Engineer: The target is the large ribosomal subunit protein eL38, with this sequence: MQGGMGTRPPRIEEIKDFLLTARRKDAKSVKIKKNKDNVKFKVRCSRYLYTLVITDKEKAEKLKQSLPPGIGGCGSPGSGGGGGR
The binder is a nanobody, numbered sequentially along its chain, and it starts as: QVQLVESGGGLVQAGGSLRLSCAASGRTSSTKEMGWFRQAPGKEREFVAAIMLLLDVPYYADSVKGRFTISRDNAKNTVYLQMNSLKPEDTAVYYCAAANDNWGGEDPSNWDYWGQGTQVTVSS

Co-folded model of the target and the binder:
Amino acid sequence: MQGGMGTRPPRIEEIKDFLLTARRKDAKSVKIKKNKDNVKFKVRCSRYLYTLVITDKEKAEKLKQSLPPGIGGCGSPGSGGGGGR
Amino acid sequence: QVQLVESGGGLVQAGGSLRLSCAASGRTSSTKEMGWFRQAPGKEREFVAAIMLLLDVPYYADSVKGRFTISRDNAKNTVYLQMNSLKPEDTAVYYCAAANDNWGGEDPSNWDYWGQGTQVTVSS
Repeated sequence: MQGGMGTRPPRIEEIKDFLLTARRKDAKSVKIKKNKDNVKFKVRCSRYLYTLVITDKEKAEKLKQSLPPGIGGCGSPGSGGGGGR
Repeated sequence: QVQLVESGGGLVQAGGSLRLSCAASGRTSSTKEMGWFRQAPGKEREFVAAIMLLLDVPYYADSVKGRFTISRDNAKNTVYLQMNSLKPEDTAVYYCAAANDNWGGEDPSNWDYWGQGTQVTVSS
């Protein structure tokens, strides 16, 4: 264990693991944040907040379109990404 | 229009294996997920397994997890359901389904196209 009470899981590194996590019965919402060099997807479940970091913009767009509309929230317009940037 | 044709059903003894195929044709470019449902006599159609085609991600009903594997052809127009360790309660008509605009999921109403079904019978 990483010293102390760290029951928090490590970051999700694979898209398939993130999608399976987002499909769990206890998954509540997904937030999407576009940064300069990557896109972060976060899924809130009952116990943990799981994060996937994707650097490939095309794969990130595919993942966004694969999420259920009701769970995907309003991450795209509010993620701080400018047009054409 | 998407057309789905299932094959590979039949009679098999308990503990045996069977592989179903579903070939999709028509305007398949909009199809986001393909999957399998099953319906036993007198029961409602229930989810079995599906695969998200864009990212190649499978997911399964709890009752079949570890026993069934969904996969697809490199051509992306055919999916397979490998069924191992079959039990009599797996006896049903198996339907292939496709979803174009929605997350398919376990609710049959989210699936836009359906095959005619193939009978799987597992004897003890």
Which part of the target is in play?

Analyst: Two helical stretches, from Ile15 to Arg23 and from Lys59 to Ser66, plus the loop from Leu67 to Pro69. The surface mixes greasy residues (Ile15, Leu19, Leu20, Leu63) with positive ones (Lys16, Arg23, Lys59, Lys62). The structures, and every gain or loss in binding, are computed; none comes from an experiment.

Engineer: Start with p.Trp103Arg in CDR3. How does a positive side chain do in place of a large aromatic one?

Analyst: This variant ranks far higher than the starting design, so the edit is carried forward. The start has no reliable modelled pose, so there are no old contacts to compare. In the new model, Arg103's backbone hydrogen-bonds to the target's Arg23 and its side chain rests against the target's Pro69. Those contacts alone don't explain so large a gain.

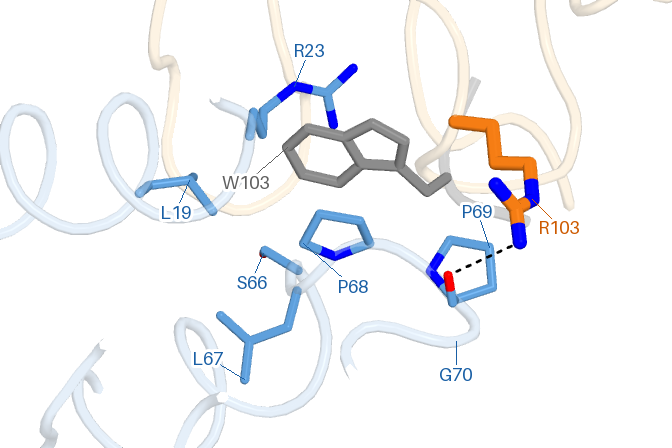
Close-up of p.Trp103Arg, old side chain gray, new one orange and target residues blue, including Arg23, Leu67 and Pro69. Each close-up shows one of several predicted models, with close polar atoms joined by dashes; the text counts only contacts that most of the models share.

Engineer: Next, four edits together: p.Pro58Thr in CDR2, with p.Asn102Asp, p.Arg103Gly and p.Glu106Asp in CDR3.

Analyst: Predicted affinity falls steeply, and none of the four is kept. Before, the binder's Asn102 bonds through its backbone to the target's Arg23 and through its side chain to the backbone of Gln65 and Leu67, while Arg103 covers Pro69. Pro58 only grazes Leu20, and Glu106 has no steady contact. Afterwards no dependable pose remains, and the four effects can't be separated.

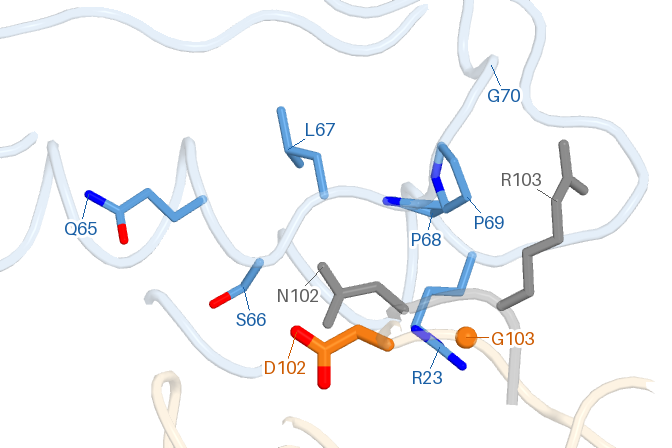
Close-up of p.Asn102Asp and p.Arg103Gly, the variant laid onto the earlier design's pose, with target residues including Arg23, Gln65, Leu67 and Pro69.

Engineer: What about p.Leu55Ser, a single edit in CDR2?

Analyst: It is far inferior by the score, so Leu55 stays. In the best design so far, Leu55 sits against the target's Ile15, Lys62 and Leu63. Ser55 makes only slight contact with Leu19 and Ser66, and the binder's Asn102 also loses its bond to the backbone of Leu67. Serine is probably too small and polar to fill this greasy spot.

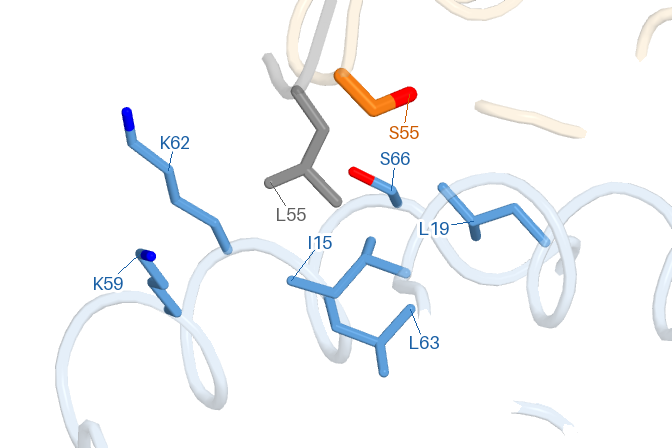
Close-up of p.Leu55Ser, with target residues including Ile15, Lys62, Leu63 and Ser66.

Engineer: Then p.Asp101Asn and p.Trp111Tyr, both in CDR3?

Analyst: The pair ranks lower, and neither edit is kept. The contacts offer no reason: neither position steadily touches the target before or after. The edits may act through the shape of the loop, but nothing here shows that, or which one matters.

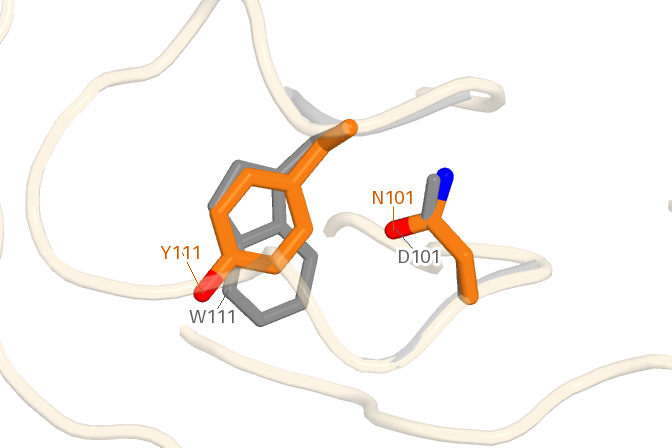
Close-up of p.Asp101Asn and p.Trp111Tyr, where no target residue is close enough to be drawn.

Engineer: Back to CDR2 with p.Leu55Asp. Could a negative charge make use of the target's Lys62?

Analyst: Predicted affinity falls sharply, and the edit is dropped. Leucine's contacts with the target's Ile15, Lys62 and Leu63 give way to no trustworthy pose at all. The likely reason is that a charge sits poorly beside Ile15 and Leu63, whatever Lys62 might offer.

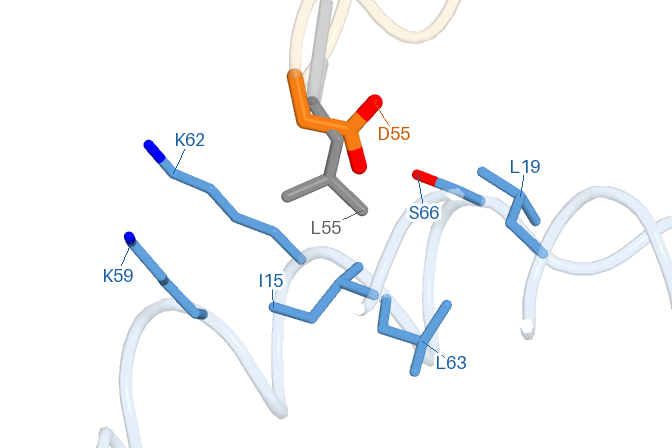
Close-up of p.Leu55Asp, the variant laid onto the earlier design's pose, with target residues including Ile15, Lys62 and Leu63.

Engineer: Four more at once: p.Thr31Val in CDR1, p.Pro58Ile in CDR2, and p.Arg103Gly and p.Ser109Gly in CDR3.

Analyst: By the score this variant is far inferior, so the best design so far is unchanged. Its pose can't be relied on either. Of the four original residues, only Arg103 has firm contacts, with the target's Arg23 and Pro69, and glycine has no side chain to cover Pro69. That may contribute, but the other three edits could too.

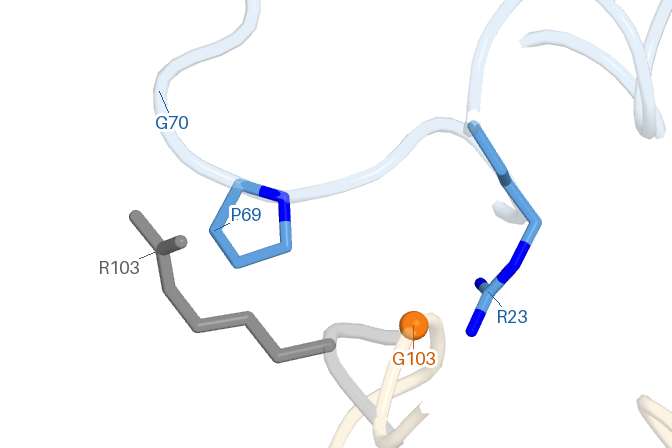
Close-up of p.Arg103Gly, the variant laid onto the earlier design's pose, with the target's Arg23, Pro69 and Gly70.

Engineer: Does p.Val57Gln in CDR2 do any better?

Analyst: It ranks lower, though not drastically, and valine is retained. Val57 lies against the target's Lys16, Leu19 and Leu20, whereas Gln57 keeps only Lys16. The binder's Met52 also loses its contact with Arg23. A polar side chain is presumably a weaker partner for the two leucines.

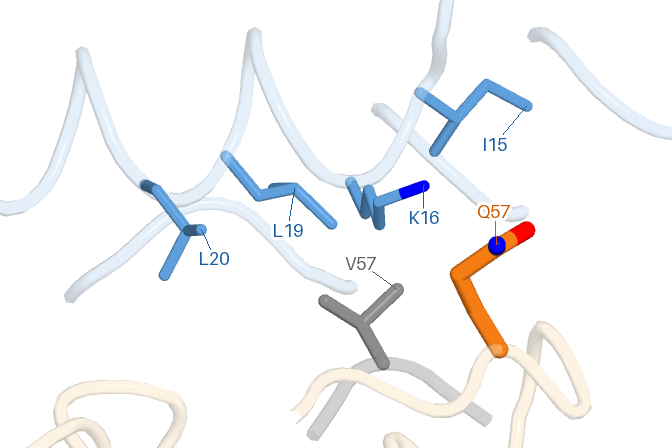
Close-up of p.Val57Gln, with the target's Ile15, Lys16, Leu19 and Leu20.

Engineer: Now two neighbors in CDR3, p.Arg103Lys and p.Gly104Arg.

Analyst: Predicted affinity rises, and both edits are carried forward. Lys103 keeps its predecessor's contacts with the target's Arg23 and Pro69. Gly104 had scarcely met Arg23, while Arg104's side chain bonds to the backbone of Arg23 and Arg24 and lies along Lys25. Asn102 gives up its bonds to the backbone of Gln65 and Leu67. The new reach of Arg104 is a plausible source of the gain, but this pair doesn't prove it.

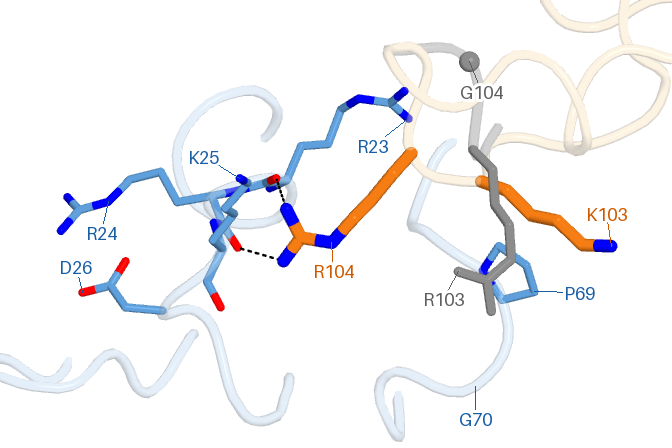
Close-up of p.Arg103Lys and p.Gly104Arg, with target residues including Arg23, Arg24, Lys25 and Pro69.

Engineer: Then p.Arg104Gly on its own should be informative.

Analyst: It is inferior by the score, so Arg104 stays. With Lys103 alongside, then, arginine at 104 does help. Its bonds to the backbone of the target's Arg23 and Arg24 go, as does its contact with Lys25, and the binder's Tyr59 leaves Arg23. Asn102 regains its bonds to Gln65 and Leu67, but apparently that doesn't make up for the loss.

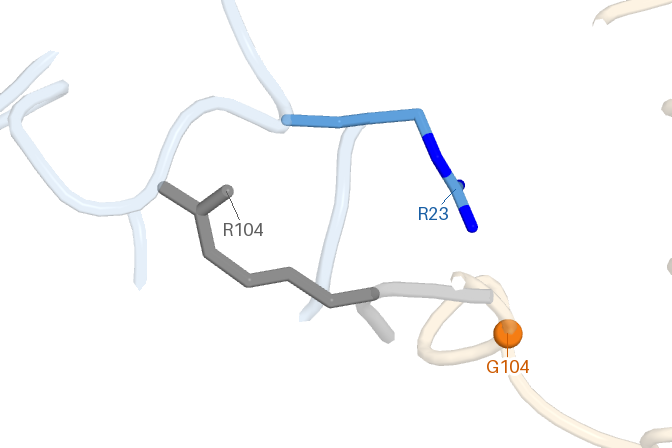
Close-up of p.Arg104Gly, the old binder laid onto the new pose, with the target's Arg23.

Engineer: And p.Arg104Gly combined with p.Thr31Val in CDR1 and p.Lys103Asn and p.Ser109Gly in CDR3?

Analyst: This combination also ranks lower, and nothing from it is kept. Asn103 still touches the target's Pro69 but loses the backbone bond to Arg23, and Arg104's contacts disappear again. Positions 31 and 109 have no steady contact either way. The glycine at 104 is costly by itself, which may account for much of the drop; the share of the others is unknown.

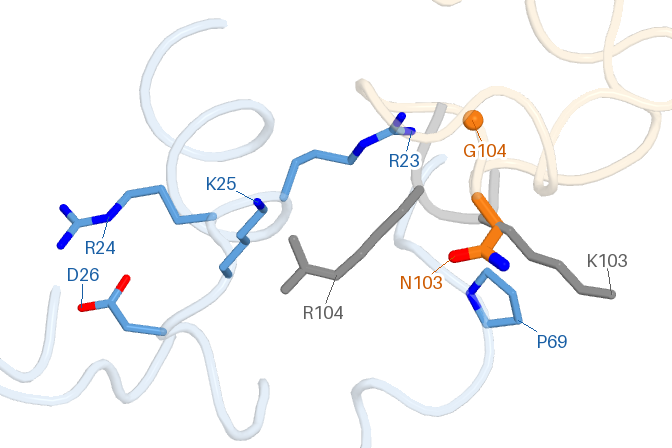
Close-up of p.Arg104Gly and p.Lys103Asn, with target residues including Arg23, Arg24, Lys25 and Pro69.

Engineer: Try p.Asn102Asp alone. It swaps a neutral amide for a negative charge near the target's Arg23.

Analyst: Predicted affinity drops a long way, and asparagine remains. Asn102 had bonded to Arg23 through its backbone and rested on Ser66. Asp102 merely skims the target's Pro69, and the binder's Lys103 loses its own hold there. Being oppositely charged to Arg23 evidently doesn't compensate in the model.

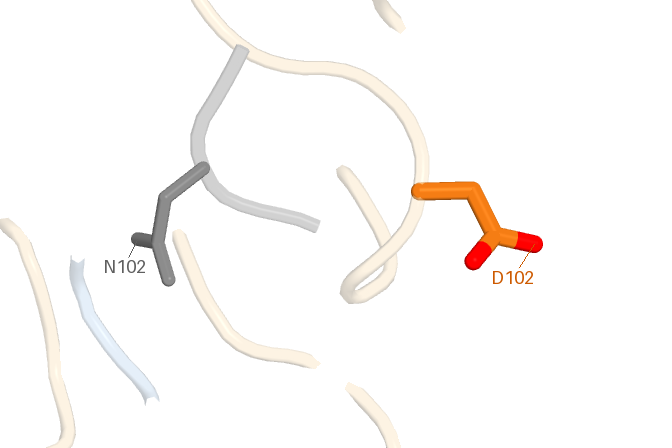
Close-up of p.Asn102Asp, the old binder laid onto the new pose, where no target residue is close enough to be drawn.

Engineer: Another set of four: p.Met52Phe in CDR2, with p.Ala99Asp, p.Lys103Arg and p.Arg104Gly in CDR3.

Analyst: The variant is superior by the score, and all four edits are carried forward. Phe52 covers the target's Leu19 and Arg23, as Met52 did. Ala99 had no steady contact; Asp99 forms a salt bridge with Arg23, a natural match of opposite charges. Arg103 keeps Pro69 but not the backbone bond to Arg23, and Arg104's contacts are lost. Asn102 again bonds to the backbone of Gln65 and Leu67. The salt bridge may help, but no edit can claim the gain.

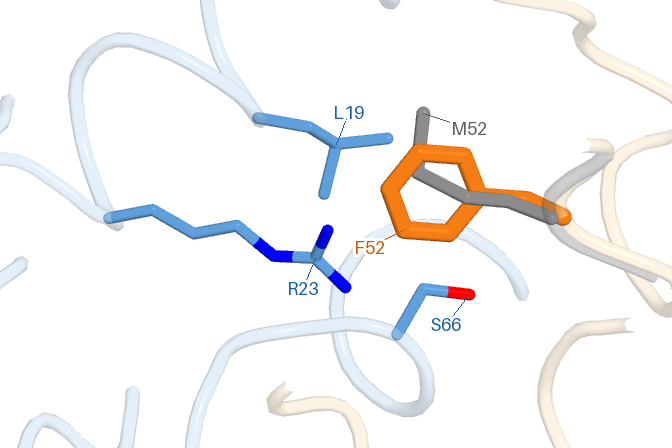
Close-up of p.Met52Phe, the old binder laid onto the new pose, with the target's Leu19, Arg23 and Ser66.

Engineer: How about p.Phe52Leu with p.Trp111Tyr?

Analyst: Together they rank far lower, so both are dropped. Leu52 still meets the target's Leu19 but no longer Arg23. Asp99's salt bridge and Asn102's backbone bond, both to Arg23, vanish as well. Leucine is smaller and not aromatic, which may loosen the grip on Arg23, though Tyr111 could share the blame despite touching nothing.

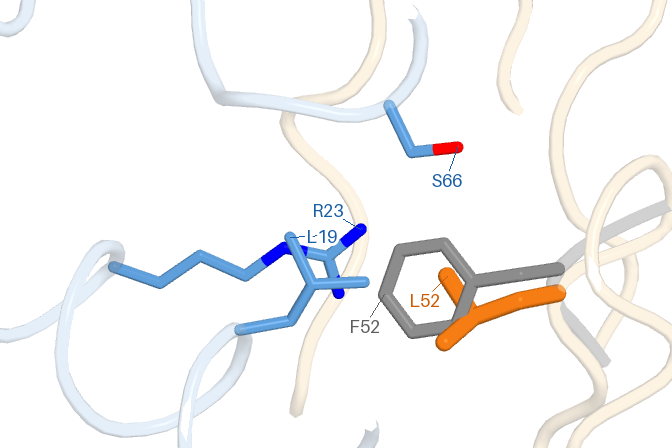
Close-up of p.Phe52Leu, with the target's Leu19, Arg23 and Ser66.

Engineer: And p.Asn102Val, which trades the amide for a greasy side chain?

Analyst: Predicted affinity falls heavily, and Asn102 is kept. Val102 still lies on the target's Ser66 and Leu67 and adds Pro68, but every hydrogen bond made by Asn102 is gone, and so is Asp99's salt bridge with Arg23. Valine's side chain can't hydrogen-bond, which probably explains part of the loss.

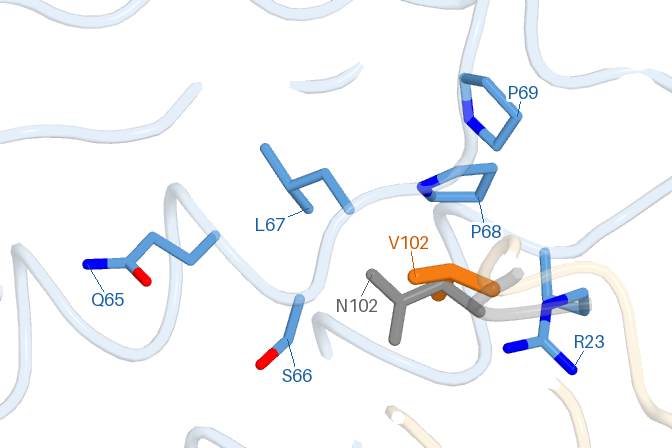
Close-up of p.Asn102Val, with target residues including Arg23, Gln65, Ser66, Leu67 and Pro68.

Engineer: What does p.Phe52Arg do?

Analyst: It is inferior by a wide margin, and phenylalanine stays. Phe52's contacts with the target's Leu19 and Arg23 are replaced by no credible pose. Repulsion between two arginines is a reasonable suspect.

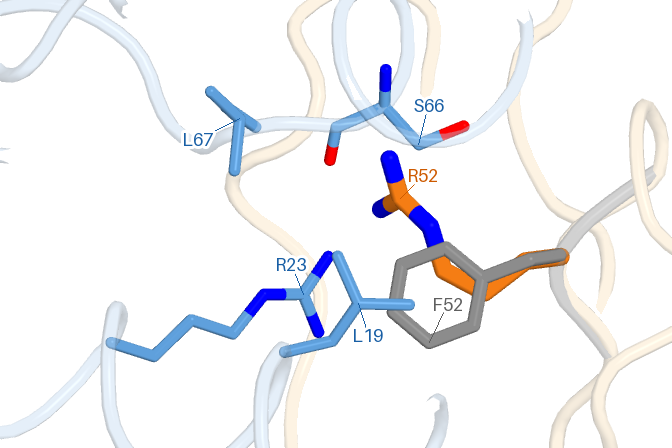
Close-up of p.Phe52Arg, the variant laid onto the earlier design's pose, with target residues including Leu19, Arg23 and Leu67.

Engineer: Next, p.Leu54Ser in CDR2 with p.Asp101Lys in CDR3.

Analyst: The score hardly moves, and the pair is not adopted. Leu54 rests on the target's Lys62 and Gln65, while Ser54 only brushes Lys62 and Ser66. Position 101 grazes Pro69 with either residue. Leu54's contacts may therefore matter little, unless Lys101 hides a cost.

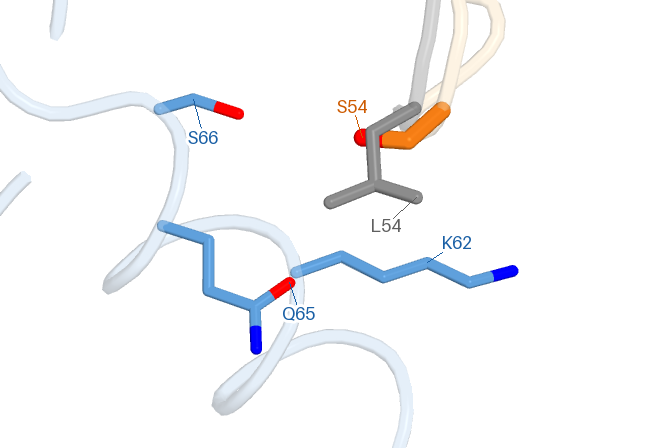
Close-up of p.Leu54Ser, with the target's Lys62, Gln65 and Ser66.

Engineer: Then p.Leu55Trp and p.Tyr59Trp in CDR2, plus p.Asn102Met and p.Arg103Ile in CDR3.

Analyst: This variant ranks far below the best design so far, and all four edits are rejected. They replace residues that touch Ile15, Lys16, Leu20, Arg23, Lys62, Leu63 and the stretch from Gln65 to Leu67, as well as Pro69, on the target. No believable pose survives. Methionine can't replace the bonds of Asn102's side chain, but the separate costs remain unknown.

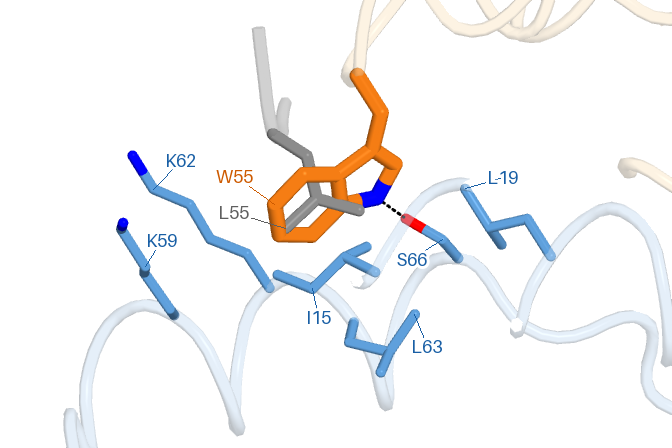
Close-up of p.Leu55Trp, with target residues including Ile15, Leu19, Lys62 and Leu63.

Engineer: And p.Val57Asp, with the target's Lys16 close by?

Analyst: It ranks lower, so Val57 remains. Asp57 stays against Lys16 and even gains a bond to its backbone, yet the binder's Tyr59 loses its contact with that lysine. The contacts don't fully explain the drop; as with glutamine, a polar side chain seems to suit this position less than valine.

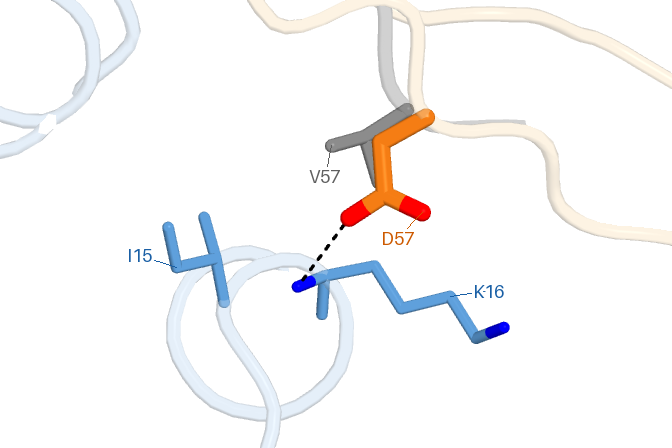
Close-up of p.Val57Asp, with the target's Ile15 and Lys16.

Engineer: Where does that leave the design?

Analyst: The best overall is the variant that brought in Phe52 and Asp99. Relative to the start it carries p.Met52Phe, p.Ala99Asp and p.Trp103Arg, with Gly104 back in place. It ranks far above the start, and its modelled interface is confident. Its sequence is: QVQLVESGGGLVQAGGSLRLSCAASGRTSSTKEMGWFRQAPGKEREFVAAIFLLLDVPYYADSVKGRFTISRDNAKNTVYLQMNSLKPEDTAVYYCAADNDNRGGEDPSNWDYWGQGTQVTVSS

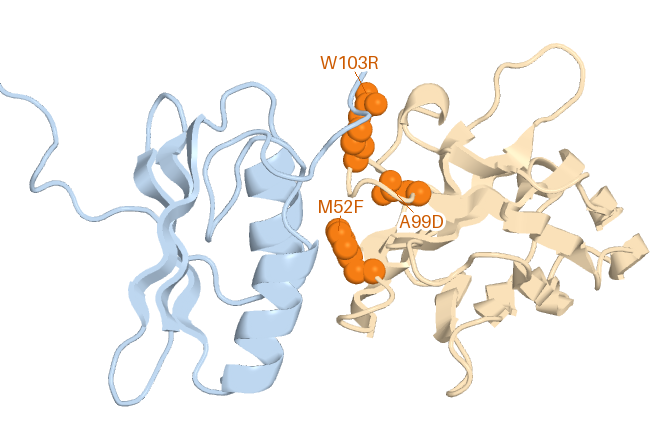
The whole final complex, target pale blue and binder pale orange, with the side chains that differ from the start as orange spheres.

Engineer: So what does this target want from a binder?

Analyst: The predictions favor a greasy CDR2 face combined with a CDR3 that hydrogen-bonds. Leucine at 55 is the clearest case: serine and aspartate each fail badly alone against the target's Ile15, Lys62 and Leu63. Valine suits 57 better than glutamine or aspartate. At 52, a large aromatic side chain fits over Leu19 and Arg23; arginine there is best avoided, and leucine looks poor, though it was tried only alongside another edit.

In CDR3, keep asparagine at 102, since aspartate and valine each cost a great deal alone. Negative charge seems useful where it can reach the target's Arg23, as Asp99 and the original Glu33 do in the final model, but Asp99 was never tested separately. Arginine at 103 is far better than tryptophan in the starting design, and lysine is workable there. Arginine at 104 helps beside Lys103, yet the best design has glycine, so that choice depends on its neighbors. Position 54 looks forgiving. Tyr59 touches Lys16, Leu20 and Arg23, but its own importance is untested.